# Shaping an antibody against ribosomal protein uL29

The surface our antibody covers is a mostly helical stretch of uL29, a protein of the large ribosomal subunit, here from the Terrabacteria group. It displays aromatic and aliphatic side chains among polar and charged ones. Our binder is an Fv, the paired heavy and light variable domains. All structures and binding effects here are model predictions, and experiments might tell a different story.

The target sequence: MRPQEIRALSDVELQARLRSVQEELFNLRFQMAIGQLQNYNRLTELKRDIARLKTEMRMRELRRQSA

The starting antibody: VH: QVQLQESGPGLVKPSETLSLTCTVSGGSIRSKYIFWGWIRQPPGKGLEWIGSIYYSGRANYNPSLKSRVTISVDTSKNQFSLKMNSMTAADTAVYYCARIVIGFDVTLDLKIVSNIRYWGQGTLVTVSS VL: QSALTQPPSVSGAPGQRVAISCTGSSANIGAGKVFHWYQQLPRTAPKLLIYGNNKRPSGVPDRFSGSQSGTSASLVITGLQPEDEADYFCQSFEDPSFPIVFGTGTKVTVL

Structure prediction before any mutation:
Amino acid sequence: MRPQEIRALSDVELQARLRSVQEELFNLRFQMAIGQLQNYNRLTELKRDIARLKTEMRMRELRRQSA
Amino acid sequence: QVQLQESGPGLVKPSETLSLTCTVSGGSIRSKYIFWGWIRQPPGKGLEWIGSIYYSGRANYNPSLKSRVTISVDTSKNQFSLKMNSMTAADTAVYYCARIVIGFDVTLDLKIVSNIRYWGQGTLVTVSS
Amino acid sequence: QSALTQPPSVSGAPGQRVAISCTGSSANIGAGKVFHWYQQLPRTAPKLLIYGNNKRPSGVPDRFSGSQSGTSASLVITGLQPEDEADYFCQSFEDPSFPIVFGTGTKVTVL
Repeated sequence: MRPQEIRALSDVELQARLRSVQEELFNLRFQMAIGQLQNYNRLTELKRDIARLKTEMRMRELRRQSA
Repeated sequence: QVQLQESGPGLVKPSETLSLTCTVSGGSIRSKYIFWGWIRQPPGKGLEWIGSIYYSGRANYNPSLKSRVTISVDTSKNQFSLKMNSMTAADTAVYYCARIVIGFDVTLDLKIVSNIRYWGQGTLVTVSS
Repeated sequence: QSALTQPPSVSGAPGQRVAISCTGSSANIGAGKVFHWYQQLPRTAPKLLIYGNNKRPSGVPDRFSGSQSGTSASLVITGLQPEDEADYFCQSFEDPSFPIVFGTGTKVTVL
């Protein structure tokens, strides 16, 4: 996901997107464990997206606390 | 109610091969996010995971046992099996089959968890001359 | 093979609190430091007692609780009952190969 896309999400959408990305990551890790994973690059992308989504969620929380 | 039942010989001679079968009832062996496992416990001692298999045939093994262990699945019979070569007295143990659930938990930051909700009753295998 | 370390035994009188530690190293801990606990009554198969560090399956009394910190876990039994006399094993999980690591086991004796 691009940073622009992440910043455009509402708080509710951000939480929903995080859960969706985490669920896809779980499924890919399971596919790897049973020898059926085909797209290892997607695994890396999802880890990065989770980090970006969590960073945006934390930044929004800090801004609320300072307002 | 998923139930697991071990079957096989209770006595094995040294250097011979142990062969055990686990029959699954009350549910299908063809289950997503389930591994079918073998665990053993020497008398008076702790539990040791031997290996696990997914219904597709993909198996994973304890590295300390891998060279002499084969786990297989027969989906048409709703069964999975353990074969362990070169048995010694140290392999005398109760052998359990198990249904291993793979999942994740939102309160654990969606980490993968692997636990055993259903165990067979266990079968004692004695290795003796 | 690596194991999770538990005390060999603990004891308590009926109604007392006992705690069982389970200690691993980062090399043999499953992904994310998740621990499960099993109760094994004499001559029976183990039974899942606590999963996901602190969750109880249906039918497990609330006097059983679990916690986790770092590479260690703890099982606590409050209001100790005679039927709690059993062996207790912790278990961790290692991703992605799904290896299962059991603790060395703890015998709980009710005095």

Numbering runs sequentially along each chain, without an antibody numbering scheme. Binder residues are marked heavy or light, and unmarked residues belong to the target.

At the outset, heavy-chain loops gather around Phe26, Phe30 and Ile34, while the light chain reaches Arg29, Met32 and Ala33. Each round is compared with the baseline, the best design so far.

## Round 1

We begin with heavy Tyr54Glu + heavy Leu110Ala, which is predicted to destabilize the complex. In the baseline, heavy Tyr54 in CDR-H2 lies against Phe30 and Ile34, and heavy Leu110 in CDR-H3 rests on Gln22. The variant cannot be placed reliably, so its contacts are unknown. A charge beside a greasy patch and a shortened side chain could each be costly. We keep the starting design.

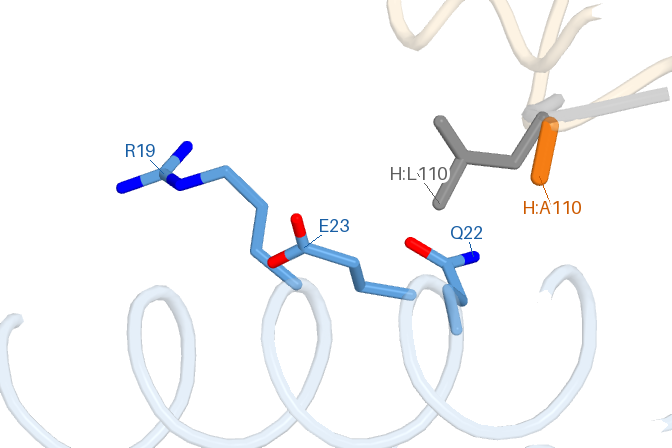
Heavy Leu110Ala, laid onto the earlier pose near Arg19, Gln22 and Glu23, with the old side chain gray, the new one orange and target residues blue. Dashes in these pictures mark polar contacts in a single prediction; the text follows the consensus of the predictions, so the two can differ.

## Round 2

Heavy Tyr54Trp + heavy Ser56Leu is computed to be unfavorable. Heavy Ser56 only grazes Gln36 beforehand, and no dependable binding mode emerges afterward. Tryptophan preserves an aromatic ring for Phe30 and Ile34, but two larger side chains in one loop may crowd it. Neither is kept.

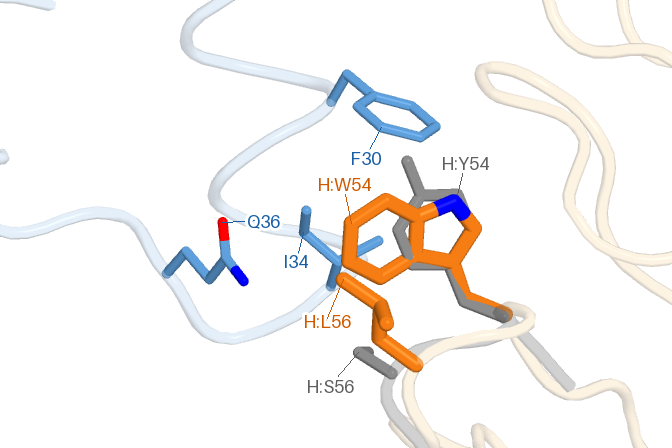
Heavy Tyr54Trp + heavy Ser56Leu, shown with Phe30, Ile34 and Gln36.

## Round 3

For heavy Asn60Phe + heavy Ile112Leu, the predicted effect is positive. Heavy position 60 just brushes Ala33 either way, and heavy Leu112 sits on Phe26 and Arg29 as the isoleucine did.

The differences lie nearby. Heavy Leu110 gains a backbone hydrogen bond to Arg29 and contact with Ile50, and heavy Phe104 reaches Gln22. Meanwhile heavy Ile102 leaves Phe26, and heavy Asp109 loses its salt bridge to Lys54. CDR-H3 seems to settle differently, though we cannot say which mutation is responsible. Both enter the baseline.

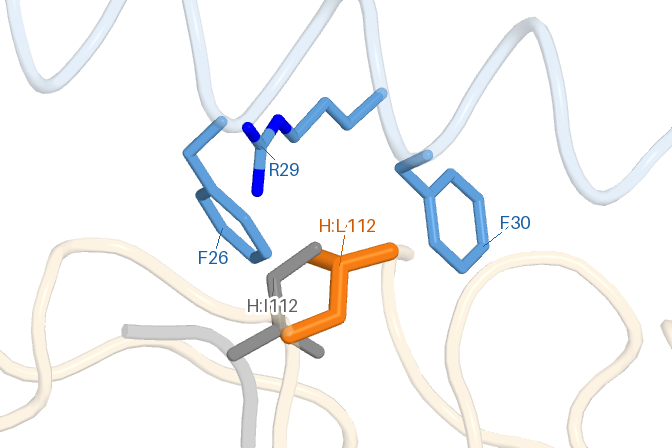
Heavy Ile112Leu beside Phe26, Arg29 and Phe30.

## Round 4

Heavy Tyr54Asp + light Asp95Tyr is strongly disfavored by the calculation. Light Asp95, in CDR-L3, is by now only marginally in touch with Arg29, and the variant has no trustworthy pose. A short, charged aspartate is probably a poor substitute for the ring covering Phe30 and Ile34, although removing an acid near Arg29 may contribute. The baseline stands.

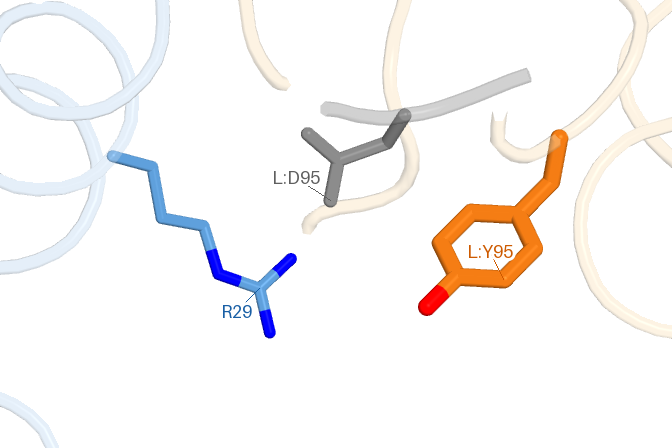
Light Asp95Tyr, laid onto the earlier pose near Arg29.

## Round 5

Heavy Gly103Thr is predicted to leave the stability of the complex about the same. Glycine and threonine both merely skim Phe26. This CDR-H3 position apparently has room for a small side chain but gains no useful contact from it, so the glycine stays.

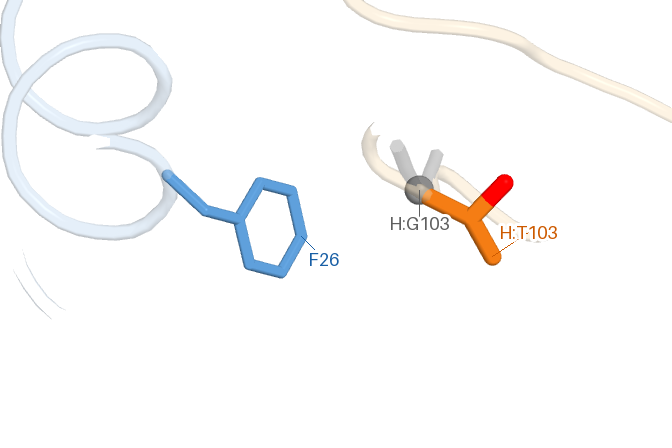
Heavy Gly103Thr next to Phe26.

## Round 6

With heavy Phe104Tyr + heavy Leu108Glu + light Asp95Glu, the design is expected to be a stronger binder. The ring at heavy 104 keeps Phe26 but lets go of Gln22. Heavy 108 has no lasting target contact in either form, light 95 stays at the fringe of Arg29, and heavy Leu110 loses Ile50. These contacts do not explain the gain. All three mutations go forward together.

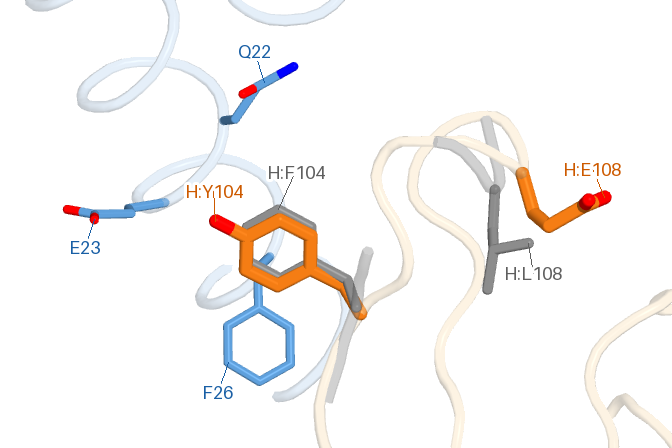
Heavy Phe104Tyr + heavy Leu108Glu, shown with Gln22, Glu23 and Phe26.

## Round 7

Next comes heavy Phe60Ser + heavy Leu112Met, and the predicted effect is negative. The serine gives up a faint touch on Ala33, while methionine still lies on Phe26 and Arg29. Light Glu95 even gains a salt bridge to Arg29. Flexible methionine may fill its spot less snugly than leucine, but the contacts offer no clear cause. We discard the pair.

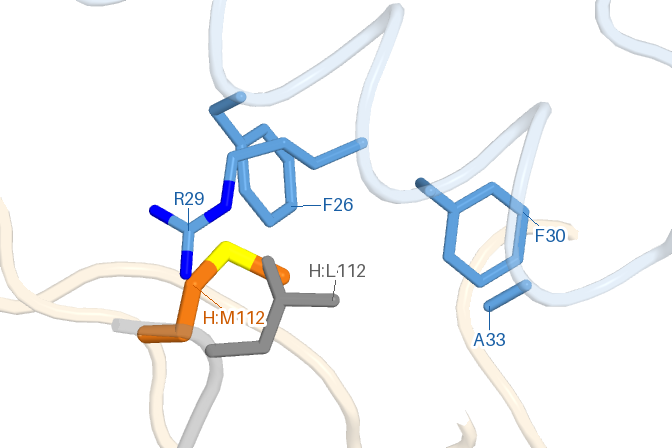
Heavy Leu112Met among Phe26, Arg29, Phe30 and Ala33.

## Round 8

Heavy Tyr54Gln + light Glu95Ile is predicted to destabilize the complex greatly. The baseline has the tyrosine on Phe30 and Ile34 and the glutamate at the edge of Arg29, whereas the variant finds no convincing placement. Glutamine is neutral, so unwanted charge cannot be the whole story at heavy 54. Losing the ring's fit is a plausible cause, though the light chain again loses its acid too. Nothing carries forward.

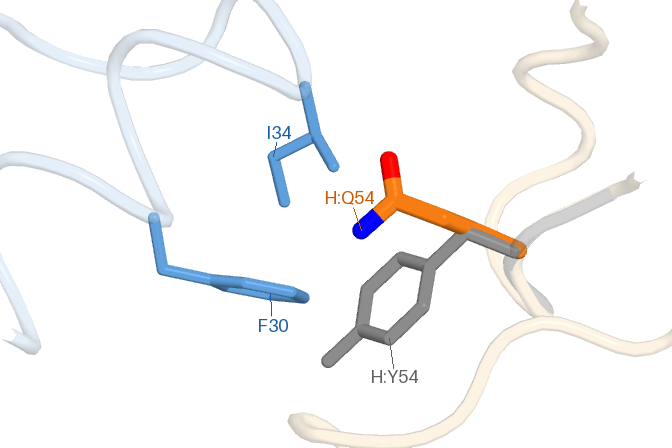
Heavy Tyr54Gln, laid onto the earlier pose beside Phe30 and Ile34.

## Round 9

The calculation finds heavy Tyr33Ile + heavy Ser56His highly unfavorable. Heavy Tyr33, in CDR-H1, does two jobs: it packs against Phe26 and Phe30, and it hydrogen-bonds to Asn27. Isoleucine retains only Phe26, and neighboring heavy Lys32 also loses its hydrogen bond to Asn27.

The histidine does make fuller contact than serine, reaching Ile34 and Gln36. That seems too little to replace what an aromatic ring with a polar tip supplies, and the baseline is unchanged.

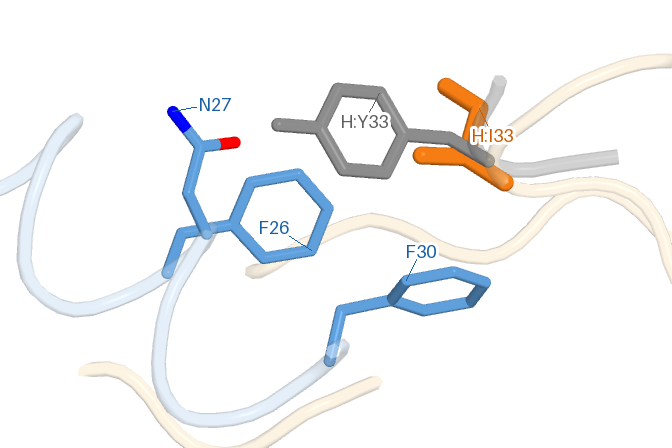
Heavy Tyr33Ile facing Phe26, Asn27 and Phe30.

## Round 10

Heavy Tyr33Asn + heavy Lys111Arg is expected to be a much weaker binder. Heavy Lys111 hardly meets Arg29 to begin with, and the variant's pose is too uncertain to read. Asparagine can form hydrogen bonds, but it probably lacks the reach and surface to cover Phe26 and Phe30. We leave both mutations behind.

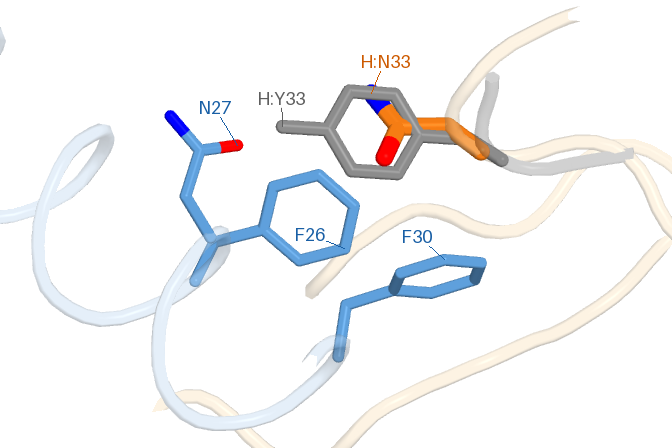
Heavy Tyr33Asn, shown with Phe26, Asn27 and Phe30.

## Round 11

Heavy Tyr54Thr + heavy Ile102Val is disfavored by the calculation. The threonine loses Phe30 and scarcely reaches Ile34, whereas valine maintains the isoleucine's contact with Phe30. That points toward heavy 54 as the likelier cause. A salt bridge from light Glu95 to Arg29 appears, as in round 7, and again accompanies a net loss. The baseline holds.

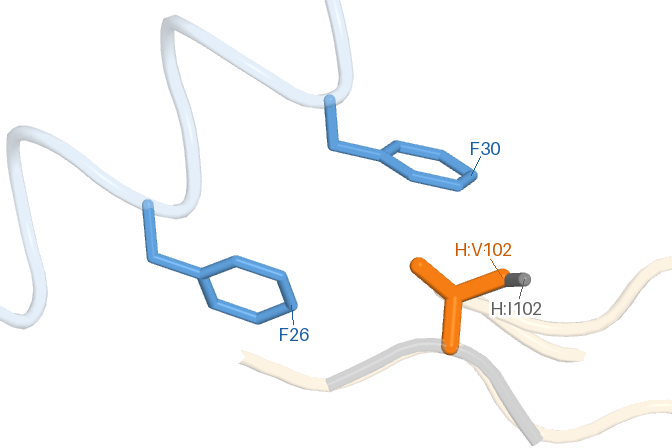
Heavy Ile102Val near Phe26 and Phe30.

## Round 12

Heavy Leu110Val is predicted to stabilize the complex. The leucine contacts Gln22 and Leu25, with its backbone hydrogen-bonded to Arg29. Valine preserves all of this and adds Phe26. Along the same loop, heavy Tyr104 picks up Gln22 and Glu23, and heavy Val106 meets Gln22.

Since this is a single mutation, we can give it the credit. A shorter, branched side chain may let CDR-H3 lie closer to the helix. The valine joins the baseline.

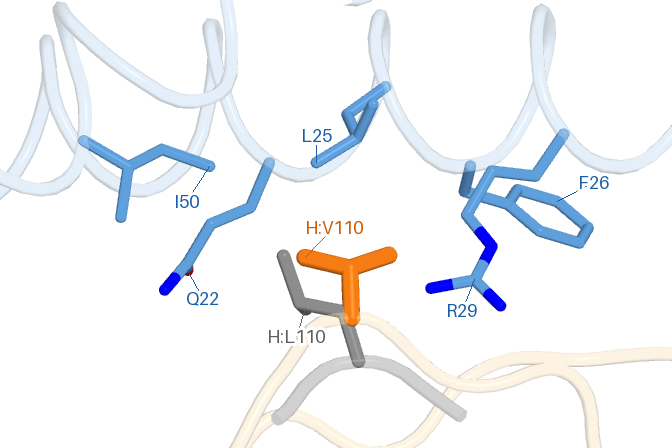
Heavy Leu110Val, shown with Gln22, Leu25, Phe26, Arg29 and Ile50.

## Round 13

Heavy Phe35Ser + heavy Lys111Thr is computed to be favorable. Heavy Phe35, in CDR-H1, had packed against Phe30 and Ile34, and heavy Lys111 had grazed Arg29. Neither replacement keeps a steady hold on the target.

CDR-H2, however, engages more fully: heavy Tyr54 adds Ala33, heavy Tyr55 meets Ile34, and heavy Ser56 hydrogen-bonds to the Ile34 backbone. In exchange, heavy Tyr104 loses Gln22, light Phe98 leaves Ala33, and a salt bridge that light Glu95 had by now formed with Arg29 disappears. Removing the ring may let CDR-H2 approach, and removing the lysine may ease repulsion from Arg29. We cannot separate these effects, and we adopt both mutations.

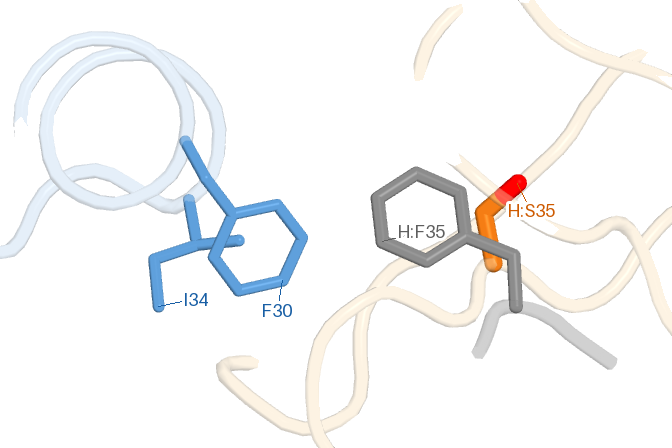
Heavy Phe35Ser beside Phe30 and Ile34.

## Round 14

For heavy Tyr33Asn + heavy Asp109Glu + heavy Val110Thr, the predicted effect is strongly negative. In the baseline, heavy Asp109 forms a salt bridge with Arg29, and heavy Val110 nestles among Gln22, Leu25, Phe26 and Arg29. No reliable pose is found for the variant. Threonine puts a hydroxyl in a largely nonpolar spot, and glutamate lengthens the acid's reach, but losing heavy Tyr33 might be enough by itself. We keep the baseline.

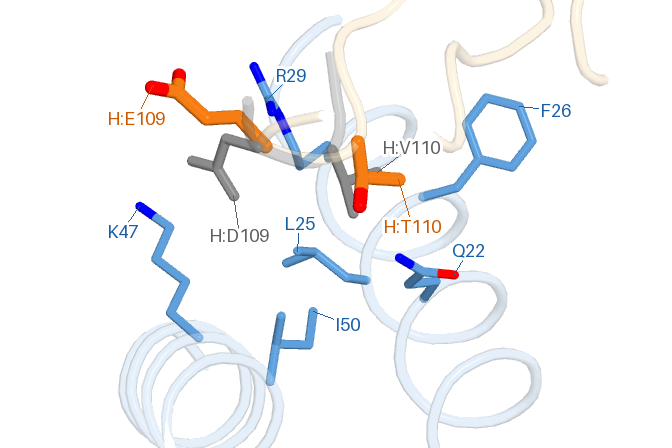
Heavy Val110Thr + heavy Asp109Glu, shown with Gln22, Leu25, Phe26, Arg29, Lys47 and Ile50.

## Round 15

Heavy Tyr33Ser + heavy Ser56Phe + heavy Tyr104Phe is expected to bind far more weakly. The variant's position on the target is unresolved. Serine is too small to span Phe26 and Phe30 as heavy Tyr33 does, and phenylalanine at heavy 56 removes a hydroxyl beside the Ile34 backbone. Heavy 104, which rests on Glu23 and Phe26, has carried phenylalanine before, making it the least likely culprit. None is retained.

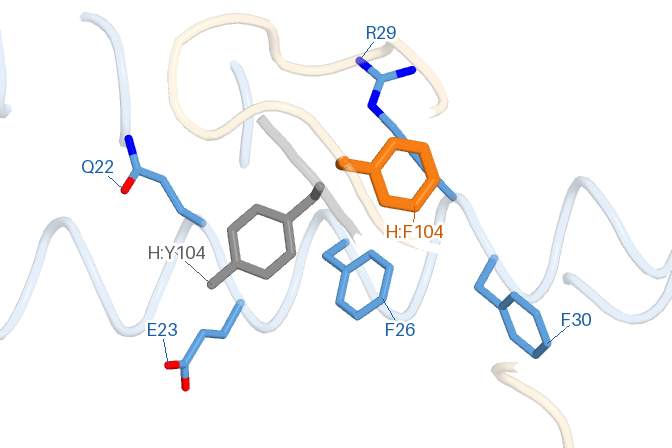
Heavy Tyr104Phe, laid onto the earlier pose near Gln22, Glu23, Phe26, Arg29 and Phe30.

## What this target wants

The best design is the baseline from round 13. It carries heavy Phe35Ser + Asn60Phe + Phe104Tyr + Leu108Glu + Leu110Val + Lys111Thr + Ile112Leu, together with light Asp95Glu. It is expected to be a much stronger binder than the start, though its modelled interface is only moderately certain.

Its sequence: VH: QVQLQESGPGLVKPSETLSLTCTVSGGSIRSKYISWGWIRQPPGKGLEWIGSIYYSGRAFYNPSLKSRVTISVDTSKNQFSLKMNSMTAADTAVYYCARIVIGYDVTEDVTLVSNIRYWGQGTLVTVSS VL: QSALTQPPSVSGAPGQRVAISCTGSSANIGAGKVFHWYQQLPRTAPKLLIYGNNKRPSGVPDRFSGSQSGTSASLVITGLQPEDEADYFCQSFEEPSFPIVFGTGTKVTVL

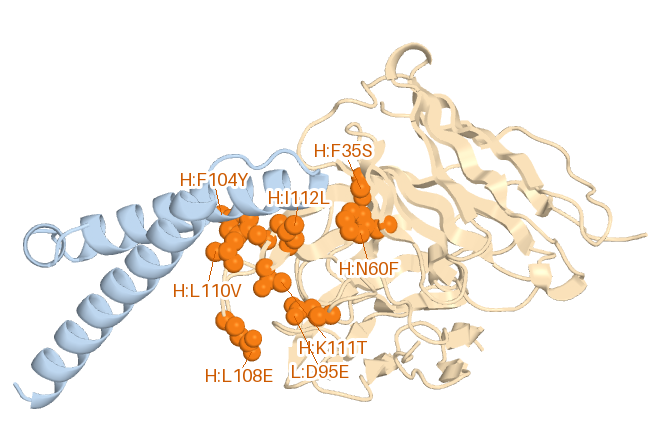
The final complex, with the target pale blue, the binder pale orange and side chains that differ from the start as orange spheres.

The predictions favor a heavy-chain grip on Phe26, Phe30 and Ile34. They favor tyrosine at heavy 33, covering both phenylalanines and bonding to Asn27, and at heavy 54, covering Phe30, Ala33 and Ile34. Every variant replacing either is computed to be unfavorable, although each also carries other mutations.

In CDR-H3, they favor compact valine at heavy 110, leucine at heavy 112 and a ring at heavy 104 around Phe26, with isoleucine at heavy 102 on Phe30. Polar contacts complete the modelled interface: heavy Lys32 bonds to Asn27, heavy Asp109 pairs with Arg29, and heavy Ser56 and heavy Arg58 bond to the backbone from Met32 to Ile34.

The predictions argue against replacing those two tyrosines and, more tentatively, against bulk at heavy 56 or counting on a light-chain salt bridge. They also show that a smaller side chain can be favored when the surrounding loop makes fuller contact with the target.